Mutating a nanobody against a bacterial PIN domain nuclease

The target is a PIN domain nuclease from a bacterial toxin-antitoxin system.

Target sequence: MKLLLDTHALLWWLDGDERLPEPCRELIGGEGNIVLVSAASAWEITTKARLGKLPGAVAVAADFRKCLATQDFTPLAISLDHAVRAGNLPGPHRDPFDRMLIAQSQAEGVPLISNETLFDQYGIRRVW

Starting nanobody binder, numbered sequentially rather than by an antibody scheme: EVQLVESGGGLVQPGGSLTLSCAASGFTLSFFIAAWYRQAPGKKRELVAGITILGGTKYMDSVKGRFTISRDNAKNSVYLQMNSLRAEDTAVYYCATSRNGAGRNVFGNMELWGQGTLVTVSS

Predicted complex (target, then binder):
């Protein structure tokens, strides 16, 4: 099945961080699944790396496409429909990167791997 | 063709130091996890230290504070600095890499292995 990664889920996967639960690791590493990584996550990671907020991610930020290819992850582009949906989401959630991930999960009909329980109010399938 | 080549092993006295090097060729090591394993005669191969794509590290308990794993992406290499060496550290040391692994131990399913370098700690 197709799965969309939250930015933190991607970073915890790359860092081997135990905050990413073992069931999620099996889904992300499983041969039967297509793991999508949004251009929004690329934007967030490269921005934070440039600002010095993710010092371990400098190599990843320098060649994000090769990192994804090595992990057998599929990039997901941001469409105009995604952008309109993200801007129009109801409720108080303000982070534009998170709003984009929610919008893409809705538009593409794919589960979002995320520990953020606040996303549940948007009617997406959240996996954690 | 992809490979890992270890170097830096040798004979050293107790309390001494060695630096092991692992050079990768045929692929870009910076997007893989890497680890050092060791195997003493008659024993199981065991994880010594691991380093993730973002630089997170893990060490077996008996080497914490004495060994340091690091990577140098510009040199496409991984290193193990071994200090305060003991006779029990005598083993063949292997470099290994993988994409990140599913499930259990992140370093448990290594995909590519070097040939090993012998470290002997003896008076």
């Amino acid at each position: 099945m197709k799965l969309l990664l939250d930015t933190h889920a991607l970073l915890w996967w790359l860092d081997g961080d135990e905050r990413l639960p073992e069931p999620c690791r099996e889904l992300i590493g499983g041969e039967g699944n297509i793991v999508l990584v949004s251009a929004a996550s690329a934007w967030e990671i490269t921005t934070k790396a440039r600002l010095g907020k993710l010092p371990g991610a400098v190599a990843v930020a320098a060649d994000f496409r090769k990192c994804l290819a090595t992990q057998d992850f599929t990039p997901l582009a941001i469409s105009l429909d995604h952008a309109v949906r993200a801007g129009n989401l109801p409720g108080p959630h303000r982070d534009p990167f998170d709003r984009m991930l929610i919008a893409q999960s809705q538009a593409e009909g794919v589960p979002l791997i995320s520990n953020e329980t606040l996303f549940d109010q948007y009617g997406i399938r959240r996996v954690w | 063709e992809v490979q890992l080549v270890e170097s830096g092993g040798g004979l050293v006295q107790p309390g001494g130091s060695l630096t092991l090097s692992c050079a990768a060729s045929g692929f870009t090591l910076s997007f893989f996890i890497a680890a050092w394993y060791r195997q003493a005669p008659g024993k199981k191969r065991e994880l010594v230290a691991g380093i993730t794509i973002l630089g997170g590290t893990k060490y077996m308990d008996s080497v914490k504070g004495r060994f340091t794993i690091s990577r140098d992406n510009a040199k496409n290499s991984v290193y193990l600095q071994m200090n305060s060496l003991r006779a029990e550290d005598t083993a063949v040391y292997y470099c290994a890499t993988s994409r990140n692994g599913a499930g259990r131990n992140v370093f448990g399913n290594m995909e590519l292995w070097g040939q090993g370098t012998l470290v002997t700690v003896s008076s």

All structures, and every effect of a mutation on binding, are computed rather than measured.

The first step is p.Asn100Met, in the binder's CDR3 loop, and it pushes predicted binding upward. Asn100 rests against target Trp13 and hydrogen-bonds to its backbone. Methionine gives up that bond but lies against both Trp13 and Leu14, while the backbone of binder Gly101 gains a hydrogen bond to target Arg25. A longer, nonpolar side chain probably suits this hydrophobic patch better than an amide. Met100 is carried forward.

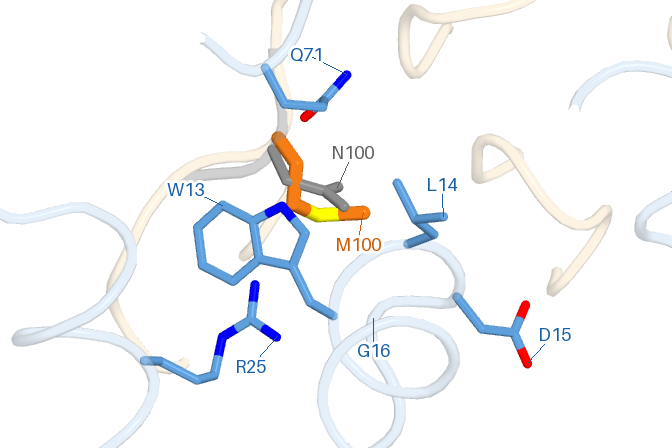
The p.Asn100Met site, with the old side chain in gray, the new one in orange, and target residues including Trp13, Leu14 and Arg25 in blue. Here and below, any dashes link polar atoms that lie close in one sampled model; the text goes by what most predictions agree on, which may be fewer bonds.

In CDR1, p.Phe31Arg is predicted to make the nanobody bind far worse. Phe31 nestles against target Ala59, Val60, Asp63, Lys66, Cys67 and Thr70, and its backbone hydrogen-bonds to Gln71. The arginine variant cannot be placed reliably on the target, so its contacts are unknown. A flexible, charged chain is presumably a poor substitute for the ring, especially beside the positive Lys66. Phe31 stays.

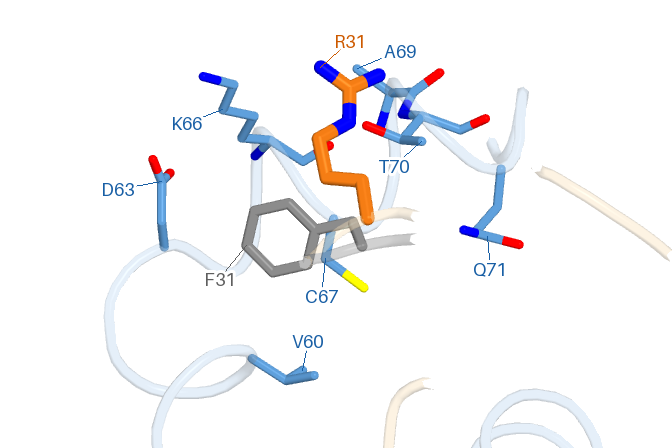
The p.Phe31Arg variant laid onto the earlier design's pose, with target Val60, Asp63, Lys66, Cys67 and Thr70.

The next step combines p.Thr52Val, p.Leu54Gly and p.Gly55Asp in CDR2. Versus the best design so far, it is expected to bind much worse. Valine still touches target Asp15 but lacks the hydroxyl with which Thr52 hydrogen-bonds to it. Glycine makes a backbone hydrogen bond with target Leu14, yet forfeits the packing of Leu54 against target Leu11, Leu14, Asp15 and Ala57. Binder residue 55 only grazes Asp15 in either form, and Phe31 loses contact with target Val60. Several of these losses could contribute, and no mutation is kept.

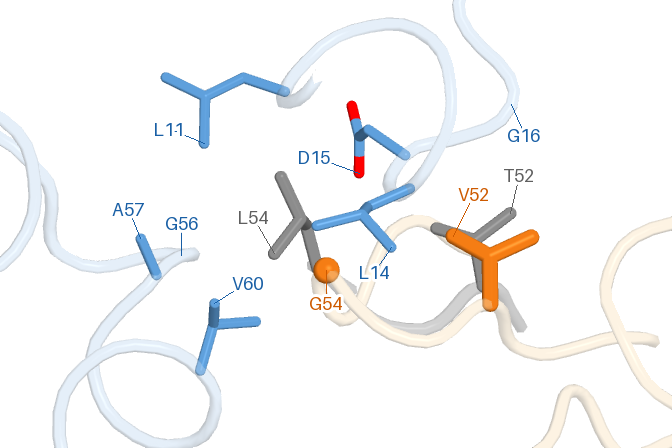
The p.Leu54Gly and p.Thr52Val sites with target Leu11, Leu14, Asp15 and Ala57.

With p.Ala102Val in CDR3, the modelled grip on the target neither tightens nor loosens appreciably. Alanine touches target Gly29, and valine reaches Glu26 in the same helix as well. Extra nonpolar contact with an acidic residue apparently offers little, and Ala102 remains.

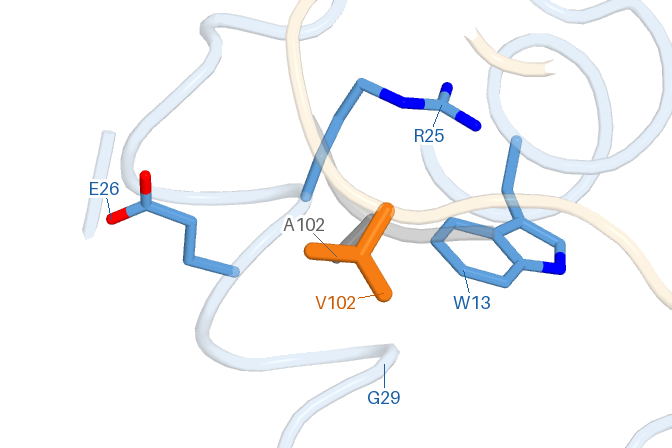
The p.Ala102Val site with target Trp13, Arg25, Glu26 and Gly29.

Here is what p.Ser30Glu in CDR1 does together with p.Thr52Ala and p.Ile53Asp in CDR2: the combination sharply lowers predicted affinity. No dependable bound arrangement emerges, so only the old contacts offer clues. Ser30 hardly reaches target Ala59, whereas Thr52 hydrogen-bonds to target Asp15 and Ile53 leans on Leu14. Removing the hydroxyl and placing a carboxylate beside a leucine and an aspartate are both plausible costs. All three mutations are dropped.

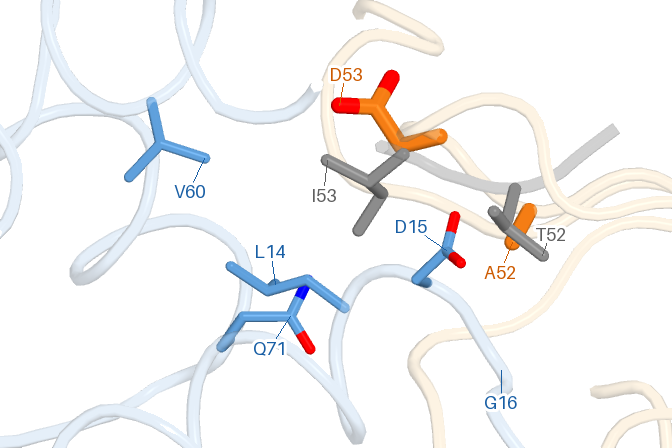
The p.Thr52Ala and p.Ile53Asp sites with target Leu14, Asp15, Val60 and Gln71.

The CDR2 mutation p.Gly55Ala leaves computed binding basically where it is. Glycine and alanine alike only brush target Asp15, so the added methyl group seems to find little to touch or disturb. Gly55 is retained.

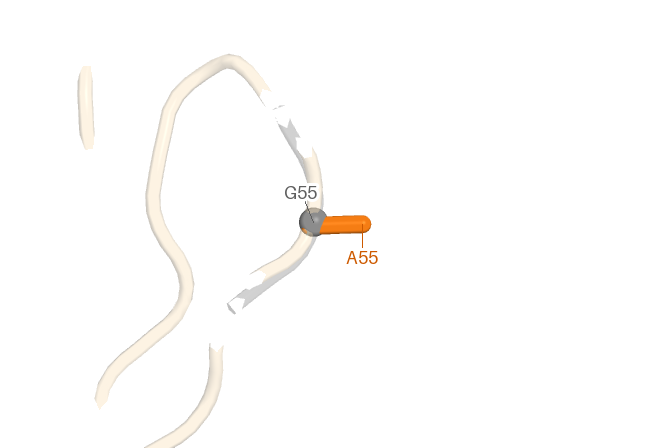
The p.Gly55Ala site, with no target residue close enough to be drawn.

Together, p.Thr52Tyr and p.Leu54Thr in CDR2 and p.Arg99Asn in CDR3 make the nanobody a far poorer predicted binder. Tyr52 lies against target Asp15 and Gly16 without the hydrogen bonds of threonine. Thr54 gains hydrogen bonds to target Leu14 and Asp15 but no longer reaches Leu11, and Asn99 scarcely meets target Thr70, on which arginine rests. Binder Phe31 also loses its contacts with target Val60 and Gln71, and binder Gly101 its bond to Arg25. The new polar contacts apparently cannot repay such scattered losses, and the set is discarded.

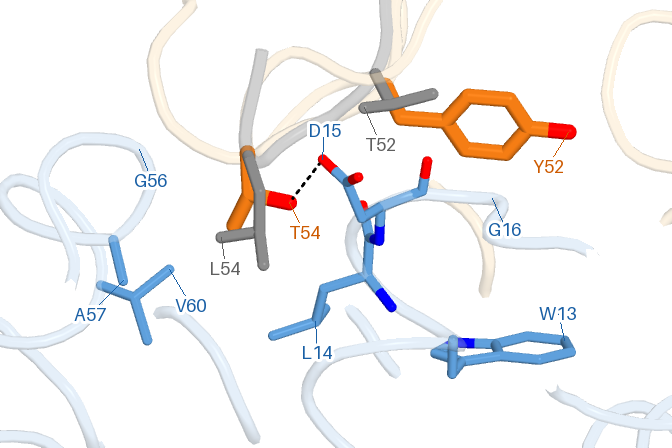
The p.Leu54Thr and p.Thr52Tyr sites with target Leu14, Asp15, Gly16 and Ala57.

Compared with the best design so far, p.Gly56Ser in the binder's CDR2 is predicted to bind better. Glycine hydrogen-bonds to target Asp15 through its backbone, and serine keeps that bond while adding another from its hydroxyl. This likely outweighs what is lost elsewhere: the bond from binder Thr52 to the Asp15 backbone, and a salt bridge between binder Arg104 and target Glu22. Ser56 joins Met100 in the design.

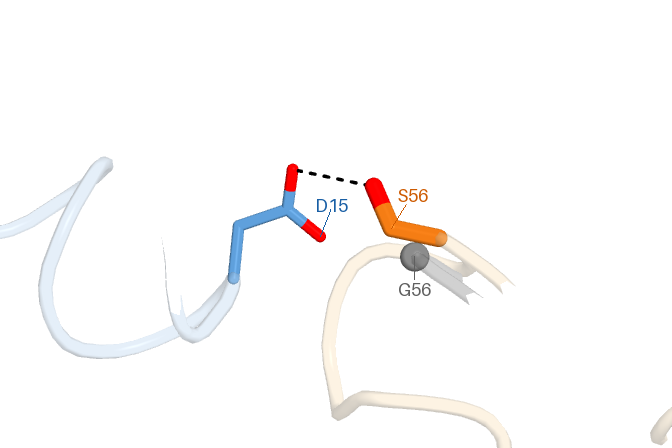
The p.Gly56Ser site with target Asp15.

When p.Thr28Asp in CDR1 is combined with p.Ile53Val and p.Ser56Asp in CDR2, the modelled grip loosens. Asp28 replaces a hydrogen bond to target Lys66 with a salt bridge, Val53 preserves the contacts of isoleucine with target Leu14, and the Arg104 salt bridge returns. Asp56, however, loses the hydrogen bonds to target Asp15 and sets one negative charge beside another. That is the likeliest cause, although the step does not isolate it. None of the three is adopted.

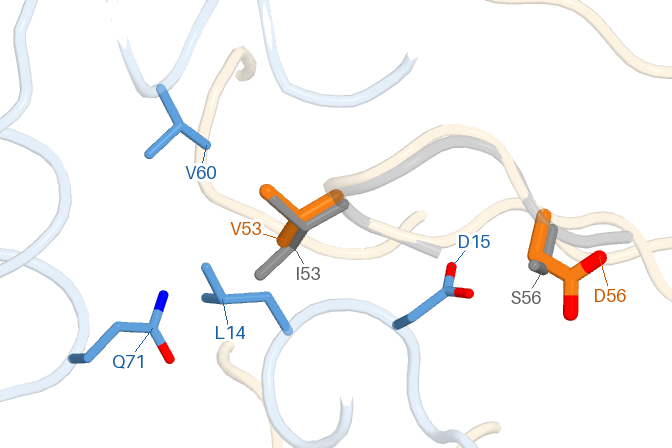
The p.Ile53Val and p.Ser56Asp sites with target Leu14, Asp15, Val60 and Gln71.

The joint effect of p.Ile53Gln, p.Leu54His and p.Ser56His, all in CDR2, is a large fall in predicted affinity. The variant's position on the target is too uncertain for its contacts to be read. It exchanges the aliphatic side chains around target Leu14 for more polar ones, and the small hydroxyl partner of Asp15 for a bulky ring, any of which might spoil the fit. The loop stays as it is.

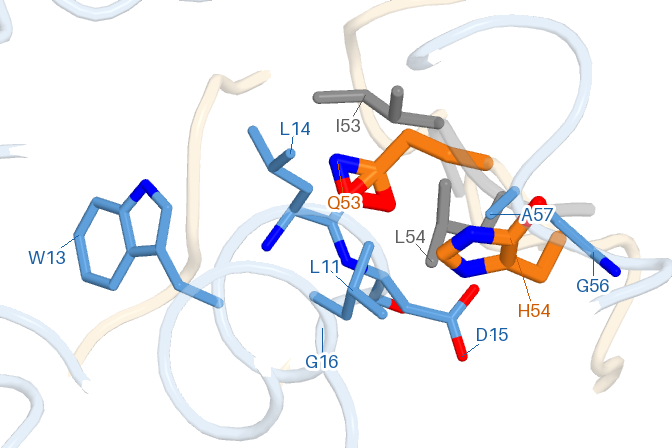
The p.Leu54His and p.Ile53Gln sites with target Leu11, Leu14, Asp15 and Ala57.

A step spanning all three loops, with p.Ser30Asp, p.Ile53Ala and p.Arg99Lys, pushes computed binding downward. Asp30 forms a salt bridge with target Lys66, but binder Thr28 loses its hydrogen bond to that lysine. Lys99 keeps the salt bridge that arginine now makes with target Asp72. Ala53 gives up the packing and backbone bond of isoleucine with target Leu14, and neighbouring Leu54 loses touch with target Leu11 and Ala57. A less well seated CDR2 may explain the decline, and the mutations are set aside.

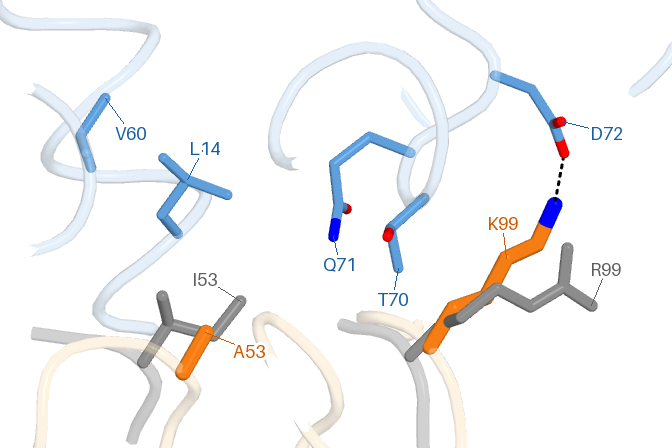
The p.Ile53Ala and p.Arg99Lys sites with target Leu14, Val60, Thr70 and Asp72.

With p.Phe32Tyr in CDR1, the nanobody is expected to bind about as well as before. Either ring sits against target Thr70, and the new hydroxyl finds no partner on the target. The salt bridge from binder Arg104 to target Glu22 reappears without evident benefit. The design leaves this step unchanged.

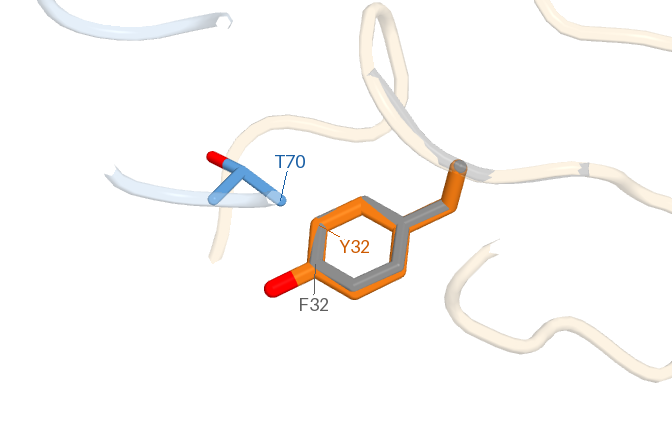
The p.Phe32Tyr site with target Thr70.

Against the best design so far, p.Met100Gly in CDR3 is predicted to bind worse. Methionine here covers target Trp13, Leu14 and Gly16, while glycine merely skims Trp13 and Gln71. Binder Val106 picks up contact with Gly16, but Ser56 loses its backbone bond to target Asp15. The result supports the idea that this patch favors nonpolar bulk, and Met100 stays.

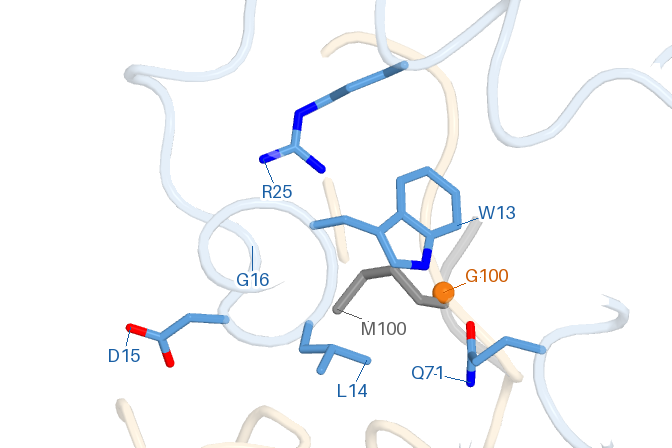
The p.Met100Gly site with target Trp13, Leu14, Gly16 and Gln71.

For a variant with p.Phe31Leu in CDR1 and p.Met100Asn and p.Ala102Val in CDR3, the computed grip weakens. Of the broad target surface under Phe31, leucine retains only Lys66 and Cys67. Asn100 recovers its bond to the target Trp13 backbone but leaves Leu14 and Gly16. Val102 touches target Glu26 and lacks the backbone bond that Ala102 now makes to Arg25. Earlier single mutations favor methionine over asparagine and show valine as roughly neutral, so position 100 probably contributes, while the share of Leu31 is uncertain. The variant is not kept.

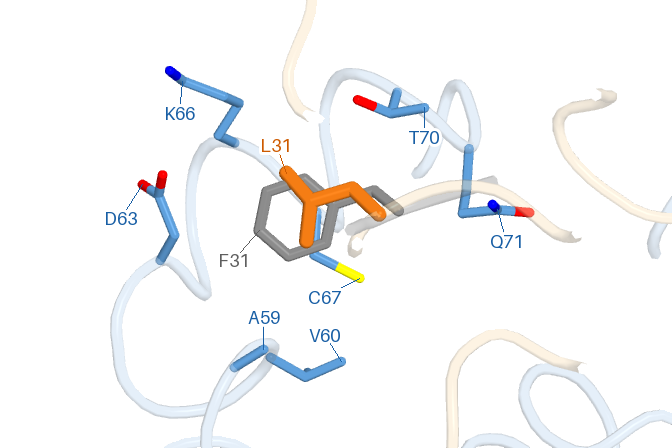
The p.Phe31Leu site with target Ala59, Val60, Lys66, Cys67 and Thr70.

The joint effect of p.Ser30Ala and p.Phe32Tyr in CDR1 and p.Ala102Pro in CDR3 is a rise in predicted affinity. Ala30, like serine, hardly meets target Ala59, and Tyr32 keeps the ring contact with Thr70. Pro102 preserves the backbone bond to target Arg25 and adds packing against Trp13, Arg25 and Gly29; its ring may also stiffen the loop. Since p.Phe32Tyr alone changes little, proline is the likeliest contributor, but no variant tests it separately. All three mutations are carried forward.

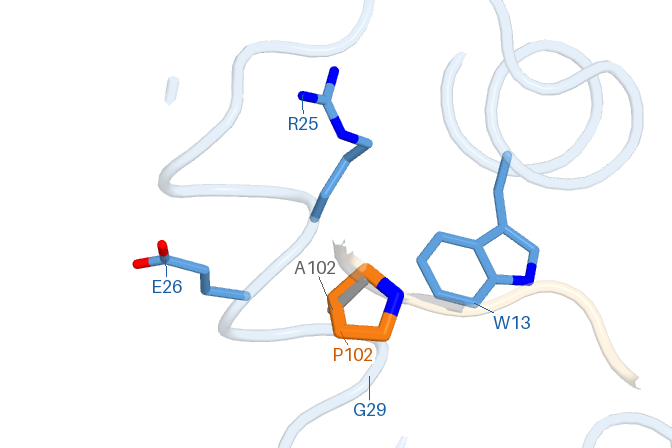
The p.Ala102Pro site with target Trp13, Arg25, Glu26 and Gly29.

The best design overall carries p.Ser30Ala, p.Phe32Tyr, p.Gly56Ser, p.Asn100Met and p.Ala102Pro. It is predicted to bind far better than the starting nanobody, and its interface is modelled with confidence.

Final sequence: EVQLVESGGGLVQPGGSLTLSCAASGFTLAFYIAAWYRQAPGKKRELVAGITILGSTKYMDSVKGRFTISRDNAKNSVYLQMNSLRAEDTAVYYCATSRMGPGRNVFGNMELWGQGTLVTVSS

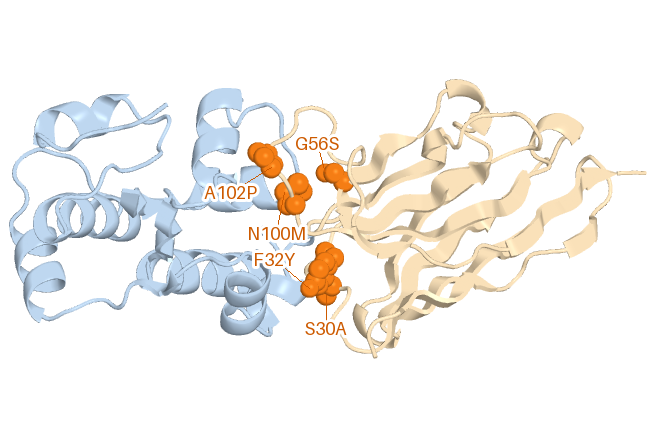
The whole final complex, with the target in pale blue, the binder in pale orange, and side chains that differ from the start as orange spheres.

Against this target, the predictions favor a binder that surrounds the stretch from target Leu11 to Gly16 with CDR2 and CDR3. Nonpolar side chains, binder Ile53, Leu54 and Met100, cover target Leu11, Trp13 and Leu14, while the small hydroxyl side chains of binder Thr52 and Ser56 hydrogen-bond to Asp15. Binder Pro102 extends the packing to target Arg25 and Gly29. In CDR1, the predictions favor an aromatic ring at position 31, spread over the target surface between Ala59 and Thr70. Position 32 accepts phenylalanine or tyrosine, and position 55 in CDR2 accepts glycine or alanine.

The predictions disfavor arginine at binder position 31 and glycine or asparagine at 100. With less certainty, because the mutations come in groups, they also argue against shrinking Phe31, replacing Thr52, putting very small or polar residues at 53 and 54, and placing an acidic or bulky side chain at 56 beside target Asp15. Added salt bridges to target Lys66 do not rescue predicted binding when these central contacts are disturbed.